A largely nonpolar helix next to a sheet bearing aromatic and basic side chains poses a double chemical problem: a partner must cover greasy surface while accommodating the charged and hydrogen-bonding groups around it. The site considered here belongs to an OmpA-like domain-containing protein from Gammaproteobacteria, and the binder is a three-helix miniprotein of 75 residues. Every structure described, and every gain, loss or lack of effect, is estimated by computation rather than measured.

Target sequence: MKYLFLLILIFSISVFAKESSPWSNIKVIQSYPDYGGGDVILTLDSSSSICKGFWLKKDSPGQETTFSMLLSAYHSKTKIKVWGHTDDSSKWPGSVKHFCRIYTVAYL

Starting binder sequence: DSPVEEVVRIIRQVFKDDPNEIRTFIGILKGVERMLARMLDEAINNGDSPETIFLIIQRLEFVRDIRKALEKVLQ

Computed backbone of the complex, before any changes:
């Protein structure tokens, strides 16, 4: 009983504090060469419930790969889905709007 | 506290910090990790949607993080 209870708890919480966008084109992508050491923000044509936008932290290990995907999607008008961290500590500090730190980005 | 820290605290309370119970549960979590890893491989090979792959990866990462945190409790 207690092992099953703990496993159910773990699986129920496993997606906590992340939200995905609709599949959408990028509306705005904006680079800050100094702020945050080189932060990038974006908004999508279709908004999420919590995440009004997303941000890519410069020192993330996958920053260059993720930025390349974002830039390519913007230029080619390819629809993407973005998952963002929704906790308050993951908010982009450069705006009062809730920009969620990017967890992952996907193409179809 | 993070979701990992909250879950670890609950696990410790349920087992009353009994190292044998925690060690048994670590073994169970390792088995769950292997099952999720196989499911991930199958999903990738089958070309499943990014949403499906995301869900499997999230569960695998969370279970792994909890297992690693419990191993540190036993140290």
């Amino acid at each position: 009983m207690k092992y099953l209870f703990l496993l159910i708890l773990i699986f129920s919480i496993s997606v906590f504090a992340k939200e995905s966008s609709p599949w959408s084109n990028i509306k705005v992508i904006q680079s800050y060469p100094d702020y945050g050491g080189g932060d990038v923000i974006l908004t999508l044509d279709s908004s999420s419930s919590i995440c009004k936008g997303f941000w890519l932290k410069k020192d993330s290990p996958g920053q260059e790969t993720t930025f390349s995907m974002l830039l390519s999607a913007y230029h080619s008008k390819t629809k993407i889905k973005v998952w963002g961290h929704t906790d308050d500590s993951s908010k982009w500090p450069g705006s009062v709007k809730h920009f969620c730190r990017i967890y992952t980005v996907a193409y179809l | 506290d993070s979701p990992v820290e909250e879950v670890v605290r609950i696990i410790r309370q349920v087992f009353k910090d009994d190292p044998n119970e925690i060690r048994t549960f670590i073994g169970i979590l390792k088995g769950v990790e292997r099952m999720l890893a196989r499911m991930l491989d199958e999903a990738i090979n089958n070309g499943d949607s990014p949403e499906t792959i995301f869900l499997i990866i999230q569960r695998l990462e969370f279970v792994r993080d909890i297992r690693k945190a419990l191993e540190k409790v036993l140290q």

The binder's first two helices lie mainly against the target helix, from K2 to F16. Its third helix touches that helix too, and extends to the target's W23, K81, W83 and Y103. Each step modifies the current lead, initially this design, and is compared with it.

When P3→S, F25→I and R59→T are introduced, the predicted complex is weaker. No reliable binding mode emerges. In the lead, these positions touch the target helix, with binder F25 lying against target Y3, L6, L7 and I10. The smaller isoleucine may cover that patch less well, but the three changes cannot be separated.

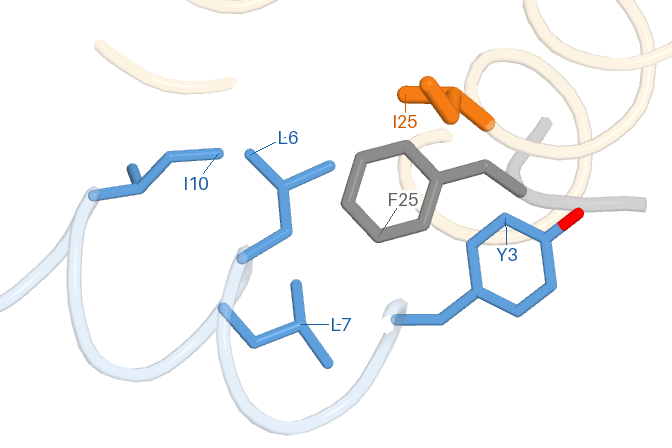
F25→I beside target Y3, L6, L7 and I10, with the old side chain gray, the new one orange and target residues blue. Each close-up shows one of several predicted models, with close polar atoms joined by dashes; a bond that most other predictions lack is treated as absent in the text.

If L36→F, E51→Q and I66→L are engineered in, the target is expected to find a looser partner. The model cannot place this variant with confidence. Binder L36 originally grazes target F11, I66 rests on target I10, and E51 hydrogen-bonds to target W23 beside K81. Removing a negative charge near that lysine is one possible cost.

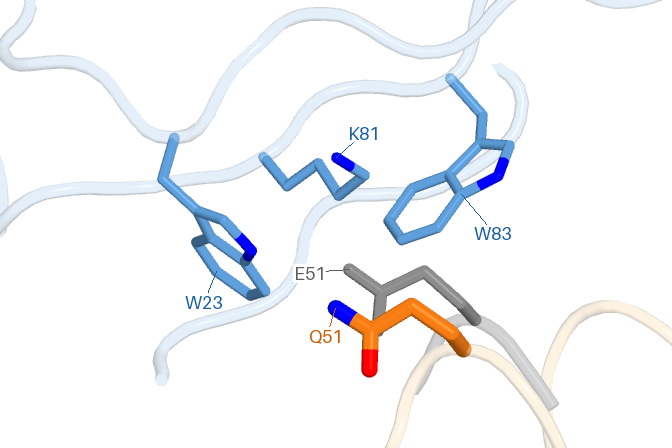
E51→Q with target W23, K81 and W83.

Predicted binding after F25→L, L29→K and E51→R deteriorates sharply. The geometry is again uncertain. The changes remove the binder's ring from the nonpolar patch, put a charge where leucine brushed target L7 and I10, and reverse the charge beside target K81. Any of these could be unfavorable.

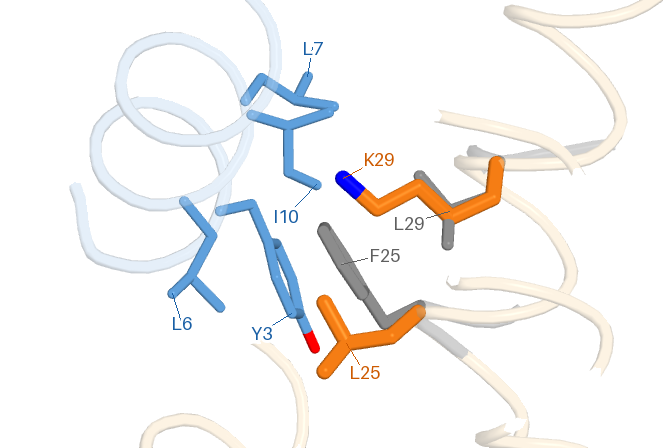
F25→L and L29→K, laid onto the earlier design's pose, with target Y3, L6, L7 and I10.

With E21→D, G27→S and P50→V, the modelled complex is weaker. In the lead, binder E21 forms a salt bridge with target K2 and a hydrogen bond to Y3, P50 meets target W23 and A106, and G27 has no lasting contact. Without a dependable structure for the variant, the cause stays open.

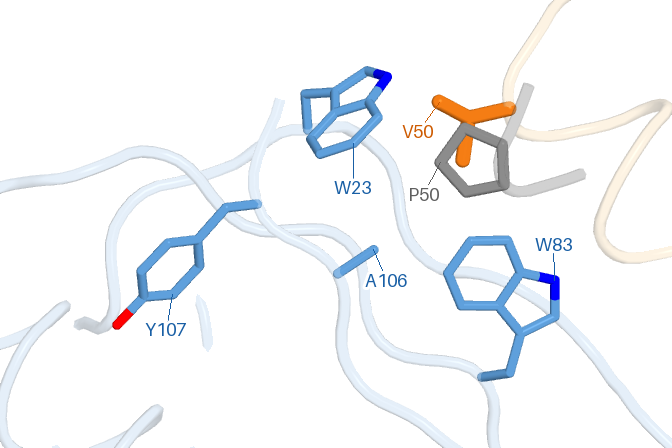
P50→V with target W23, W83, A106 and Y107.

Given R59→L alone, the target is predicted to find an essentially unchanged partner. Leucine lies against target F11 as arginine did, suggesting that this contact needs no positive charge. Nearby contacts shift in both directions, and the starting design remains the lead.

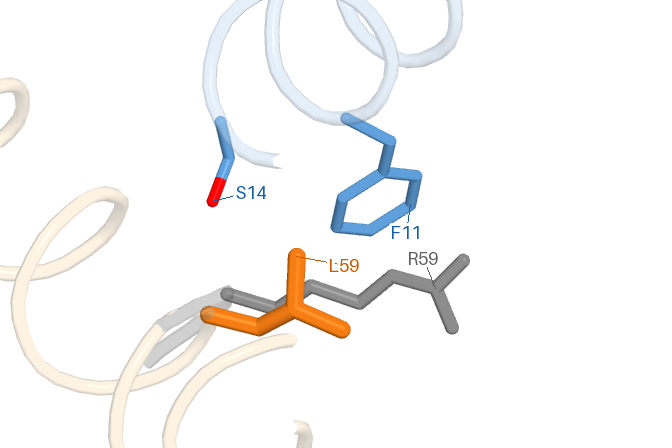
R59→L with target F11 and S14.

Computed binding after E21→Q improves. The neutral amide in the binder's second helix gives up both the salt bridge to target K2 and the hydrogen bond to Y3, and only skims those residues. The contacts do not explain the gain, but this variant becomes the current lead.

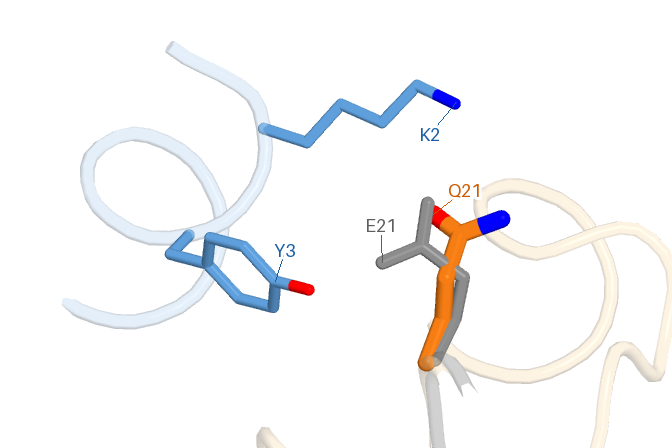
E21→Q with target K2 and Y3.

When P3→H and Q58→S are introduced, the predicted complex is about as tight as before. The binder's histidine sits more fully on target I13 than proline did, while the short serine withdraws from target K18 to a glancing contact. The effects may offset each other, and neither change is kept.

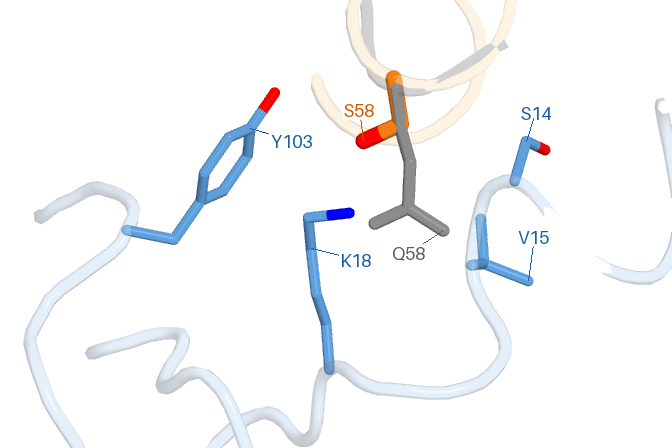
Q58→S with target S14, V15, K18 and Y103.

If I11→V and E61→F are built in, the target is expected to find a much looser partner. No convincing arrangement is obtained. Valine shortens the binder side chain that meets target L6, and phenylalanine cannot reproduce the hydrogen bond from binder E61 to target Y103. Either loss may matter.

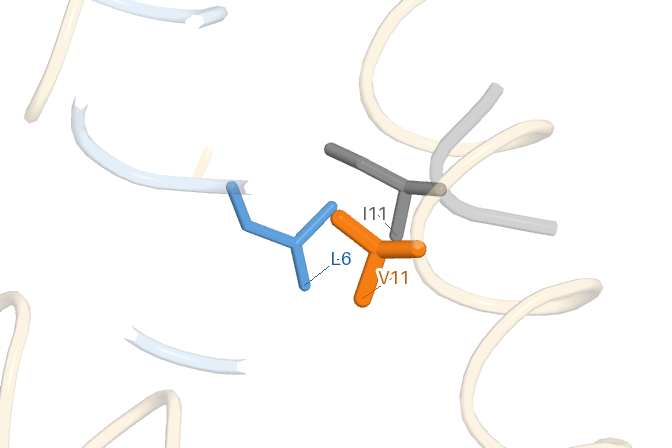
I11→V with target L6.

Modelled binding after F25→Y and F54→E deteriorates. The binder's tyrosine retains the contacts of F25 and adds hydrogen bonds to the backbone of target L6 and L7. Glutamate at 54 stays against target W83 and Y103, hydrogen-bonding to the latter, but loses target K18. The new bonds perhaps fail to repay the cost of stripping water from polar groups at these nonpolar contacts.

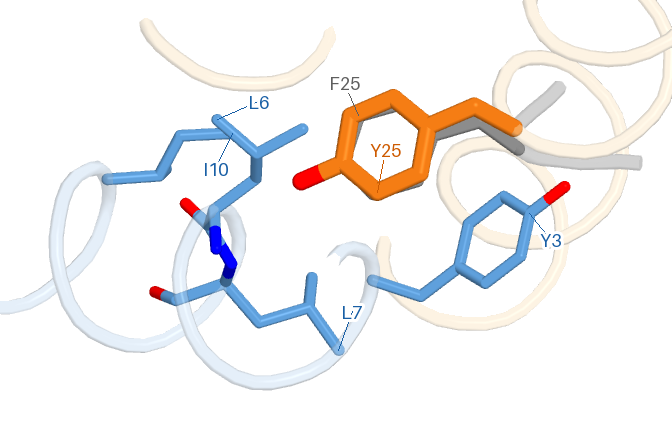
F25→Y with target Y3, L6, L7 and I10.

Once R59→Q, E61→Q and F62→Y are introduced, the predicted complex is weaker. Its structure is doubtful. In the lead's third helix, R59 touches target F11 and hydrogen-bonds to the backbone of I13, E61 bonds to target Y103, and F62 covers target I10, I13 and S14. A hydroxyl may fit poorly on that last ring, although it is not tested alone.

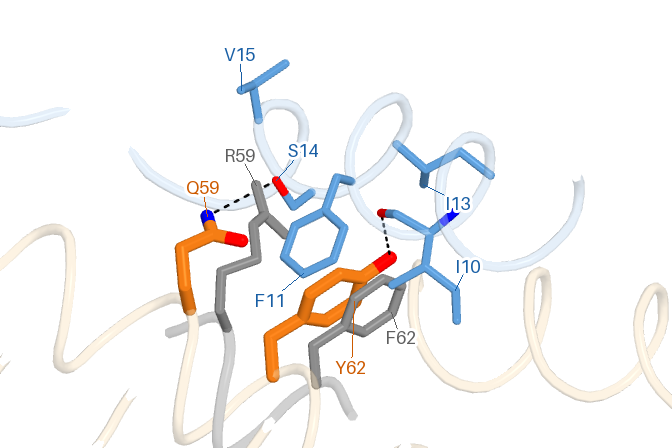
F62→Y and R59→Q with target I10, F11, I13, S14 and V15.

With P50→I by itself, the target is predicted to find a far looser partner. Proline, at the start of the binder's third helix, rests on target W23 and A106, whereas the isoleucine variant has no trustworthy placement. The larger, branched side chain may be hard to accommodate among this lead's particular neighboring residues.

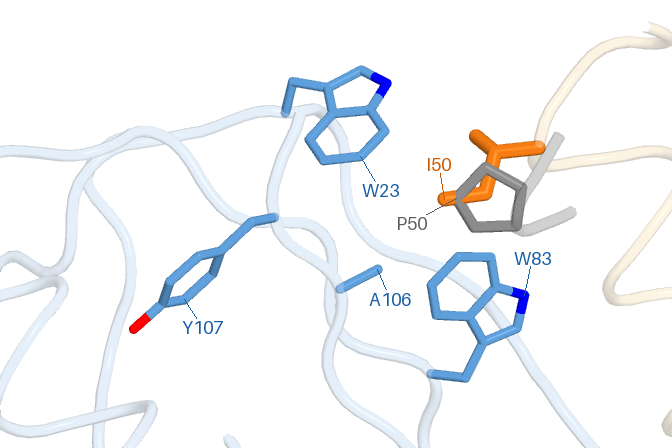
P50→I with target W23, W83, A106 and Y107.

Computed binding after V7→I, F15→I and P50→A deteriorates. Binder I7 spreads from target I10 onto L9 and I13, but I15 only brushes target Y3 and L6, where phenylalanine engaged both along with K2. Binder A50 keeps target W23 and loses A106. These losses plausibly outweigh the contacts gained here and elsewhere.

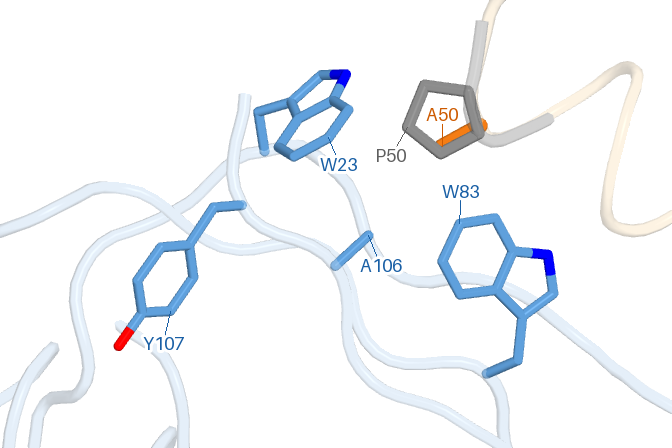
P50→A with target W23, W83, A106 and Y107.

When F15→Y, I28→E and R59→L are introduced, the predicted complex is much weaker. The model settles on no clear binding mode. Since leucine at 59 is neutral in the starting design, suspicion falls on the other changes, which add a hydroxyl near target K2, Y3 and L6 and a carboxylate where binder I28 lay against target Y3 and L7.

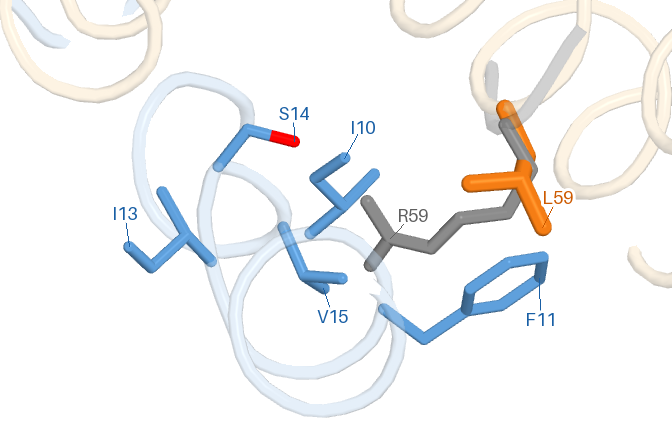
R59→L, laid onto the earlier design's pose, with target I10, F11, I13, S14 and V15.

If S2→N and Q58→I are engineered in, the target is expected to find a tighter partner. Binder position 2 makes no persistent contact in either form. Position 58 moves from target K18 to Y103, whose ring offers isoleucine a suitable nonpolar face. That is the likelier source of the gain, though it is not isolated, and both changes enter the current lead.

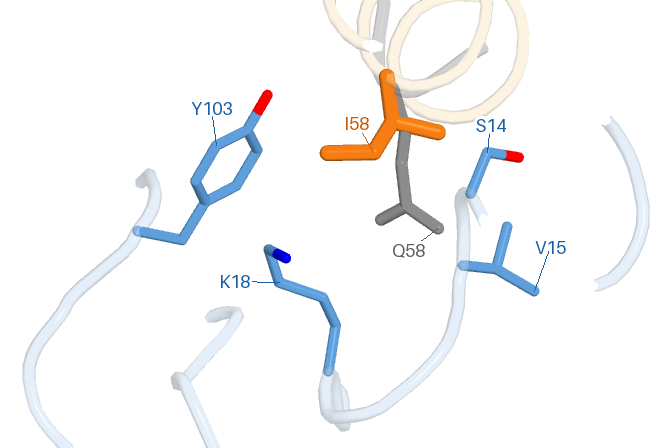
Q58→I with target S14, V15, K18 and Y103.

Predicted binding after I57→L and R59→H deteriorates. Binder position 57 remains marginal to target Y103, while histidine keeps the contact with target F11 and adds hydrogen bonds to its backbone and to S14. These local contacts do not account for the decline, although a salt bridge between binder E51 and target K81 also disappears.

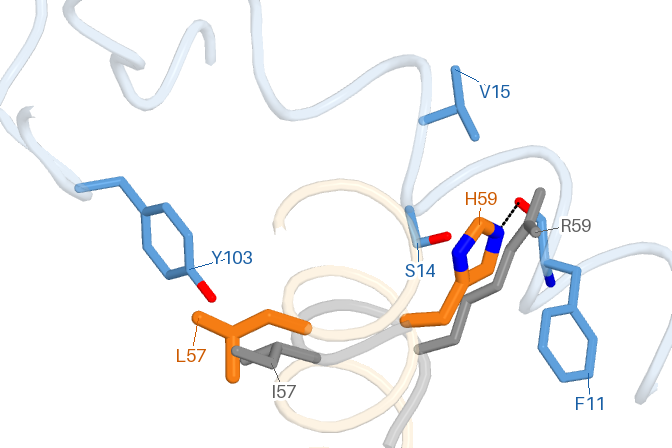
R59→H and I57→L with target F11, S14, V15 and Y103.

With F15→L and I58→E, the modelled complex is weaker. The binder's leucine still reaches target K2, Y3 and L6, but its glutamate leaves target Y103 for V15, an unpromising neighbor for a charge. Binder V7 and V14 also lose contact with target I10 and K2, respectively. Despite gains elsewhere, poorer nonpolar packing may be responsible.

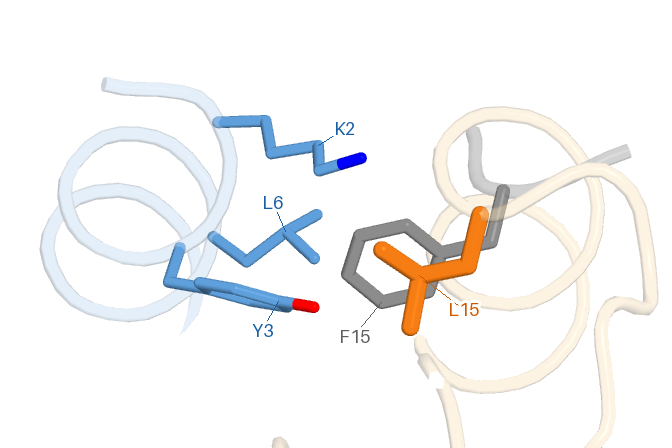
F15→L with target K2, Y3 and L6.

Given Q21→D, P50→I and F54→M together, the target is predicted to find a tighter partner. Binder D21 restores the salt bridge to target K2 and the hydrogen bond to Y3. Binder I50 meets target W23 and W83, and M54 adds target T104 to the existing contacts with W83 and Y103. Because P50→I alone is so costly in an earlier lead, its effect seems to depend on context; flexible methionine may make room for it. All three changes are carried forward.

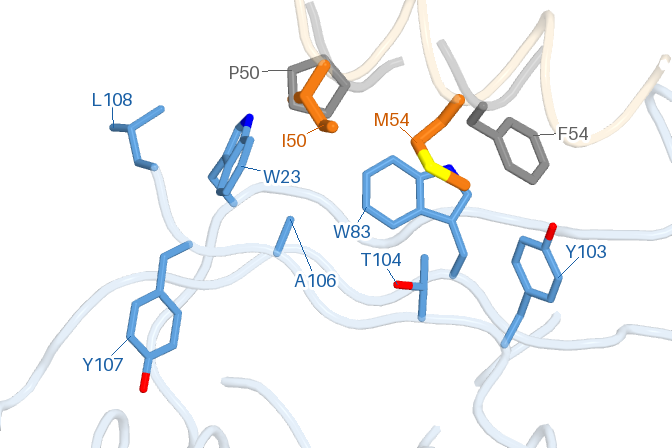
P50→I and F54→M with target W23, W83, Y103, T104, A106, Y107 and L108.

Computed binding after P3→Y and R59→H improves. Where proline met only target D87, the binder's tyrosine also reaches target I13 and A17. Histidine replaces a loosely engaged arginine, lying against target F11 and hydrogen-bonding to S14. The added packing may outweigh a new approach of like charges, binder D1 and target D87. Both changes are kept, though histidine's earlier appearance in a weaker variant leaves its own contribution uncertain.

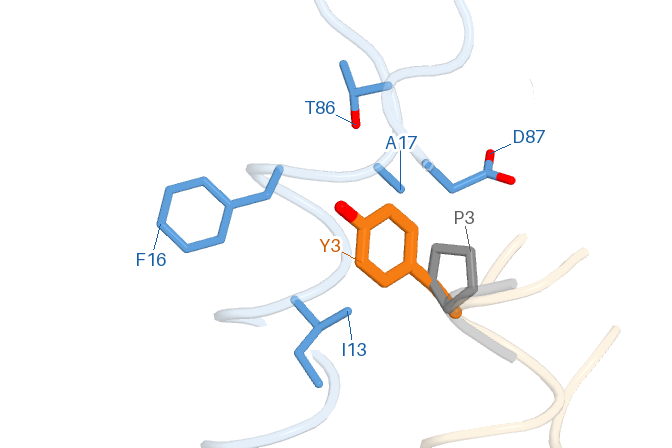
P3→Y with target I13, F16, A17, T86 and D87.

This variant is the best overall, with a confidently modelled interface and predicted binding far better than at the start. It carries S2→N, P3→Y, E21→D, P50→I, F54→M, Q58→I and R59→H.

Final binder sequence: DNYVEEVVRIIRQVFKDDPNDIRTFIGILKGVERMLARMLDEAINNGDSIETIMLIIIHLEFVRDIRKALEKVLQ

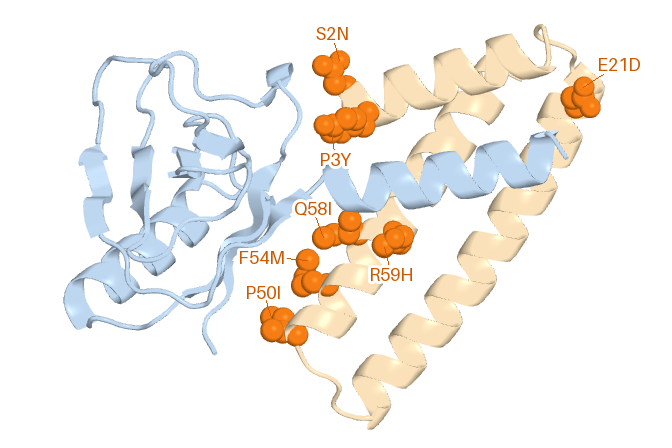
The whole final complex, with the target pale blue, the binder pale orange and side chains that differ from the start as orange spheres.

The predictions favor a binder that covers the target helix with nonpolar side chains: phenylalanines at binder positions 15, 25 and 62, supported by aliphatic residues at 7, 10, 11, 14, 28, 32 and 66, with a tyrosine at 3 extending the coverage. Against target W23, W83 and Y103, they favor binder I50, M54 and I58 as a set. Polar partners are accommodated around these patches, with binder D1 at target H85 and R101, D21 at K2, E51 at W23 and K81, H59 at S14, and E61 at Y103, although a neutral amide also serves at 21.

The same predictions argue against shrinking the binder's phenylalanines at 15 and 25, placing charges at 28, 29, 54 or 58, or adding hydroxyls to its contact rings, with the caution that all of these are tested only in combination. They also discourage enlarging position 50 without regard to its neighbors, and they do not reliably reward extra hydrogen bonds.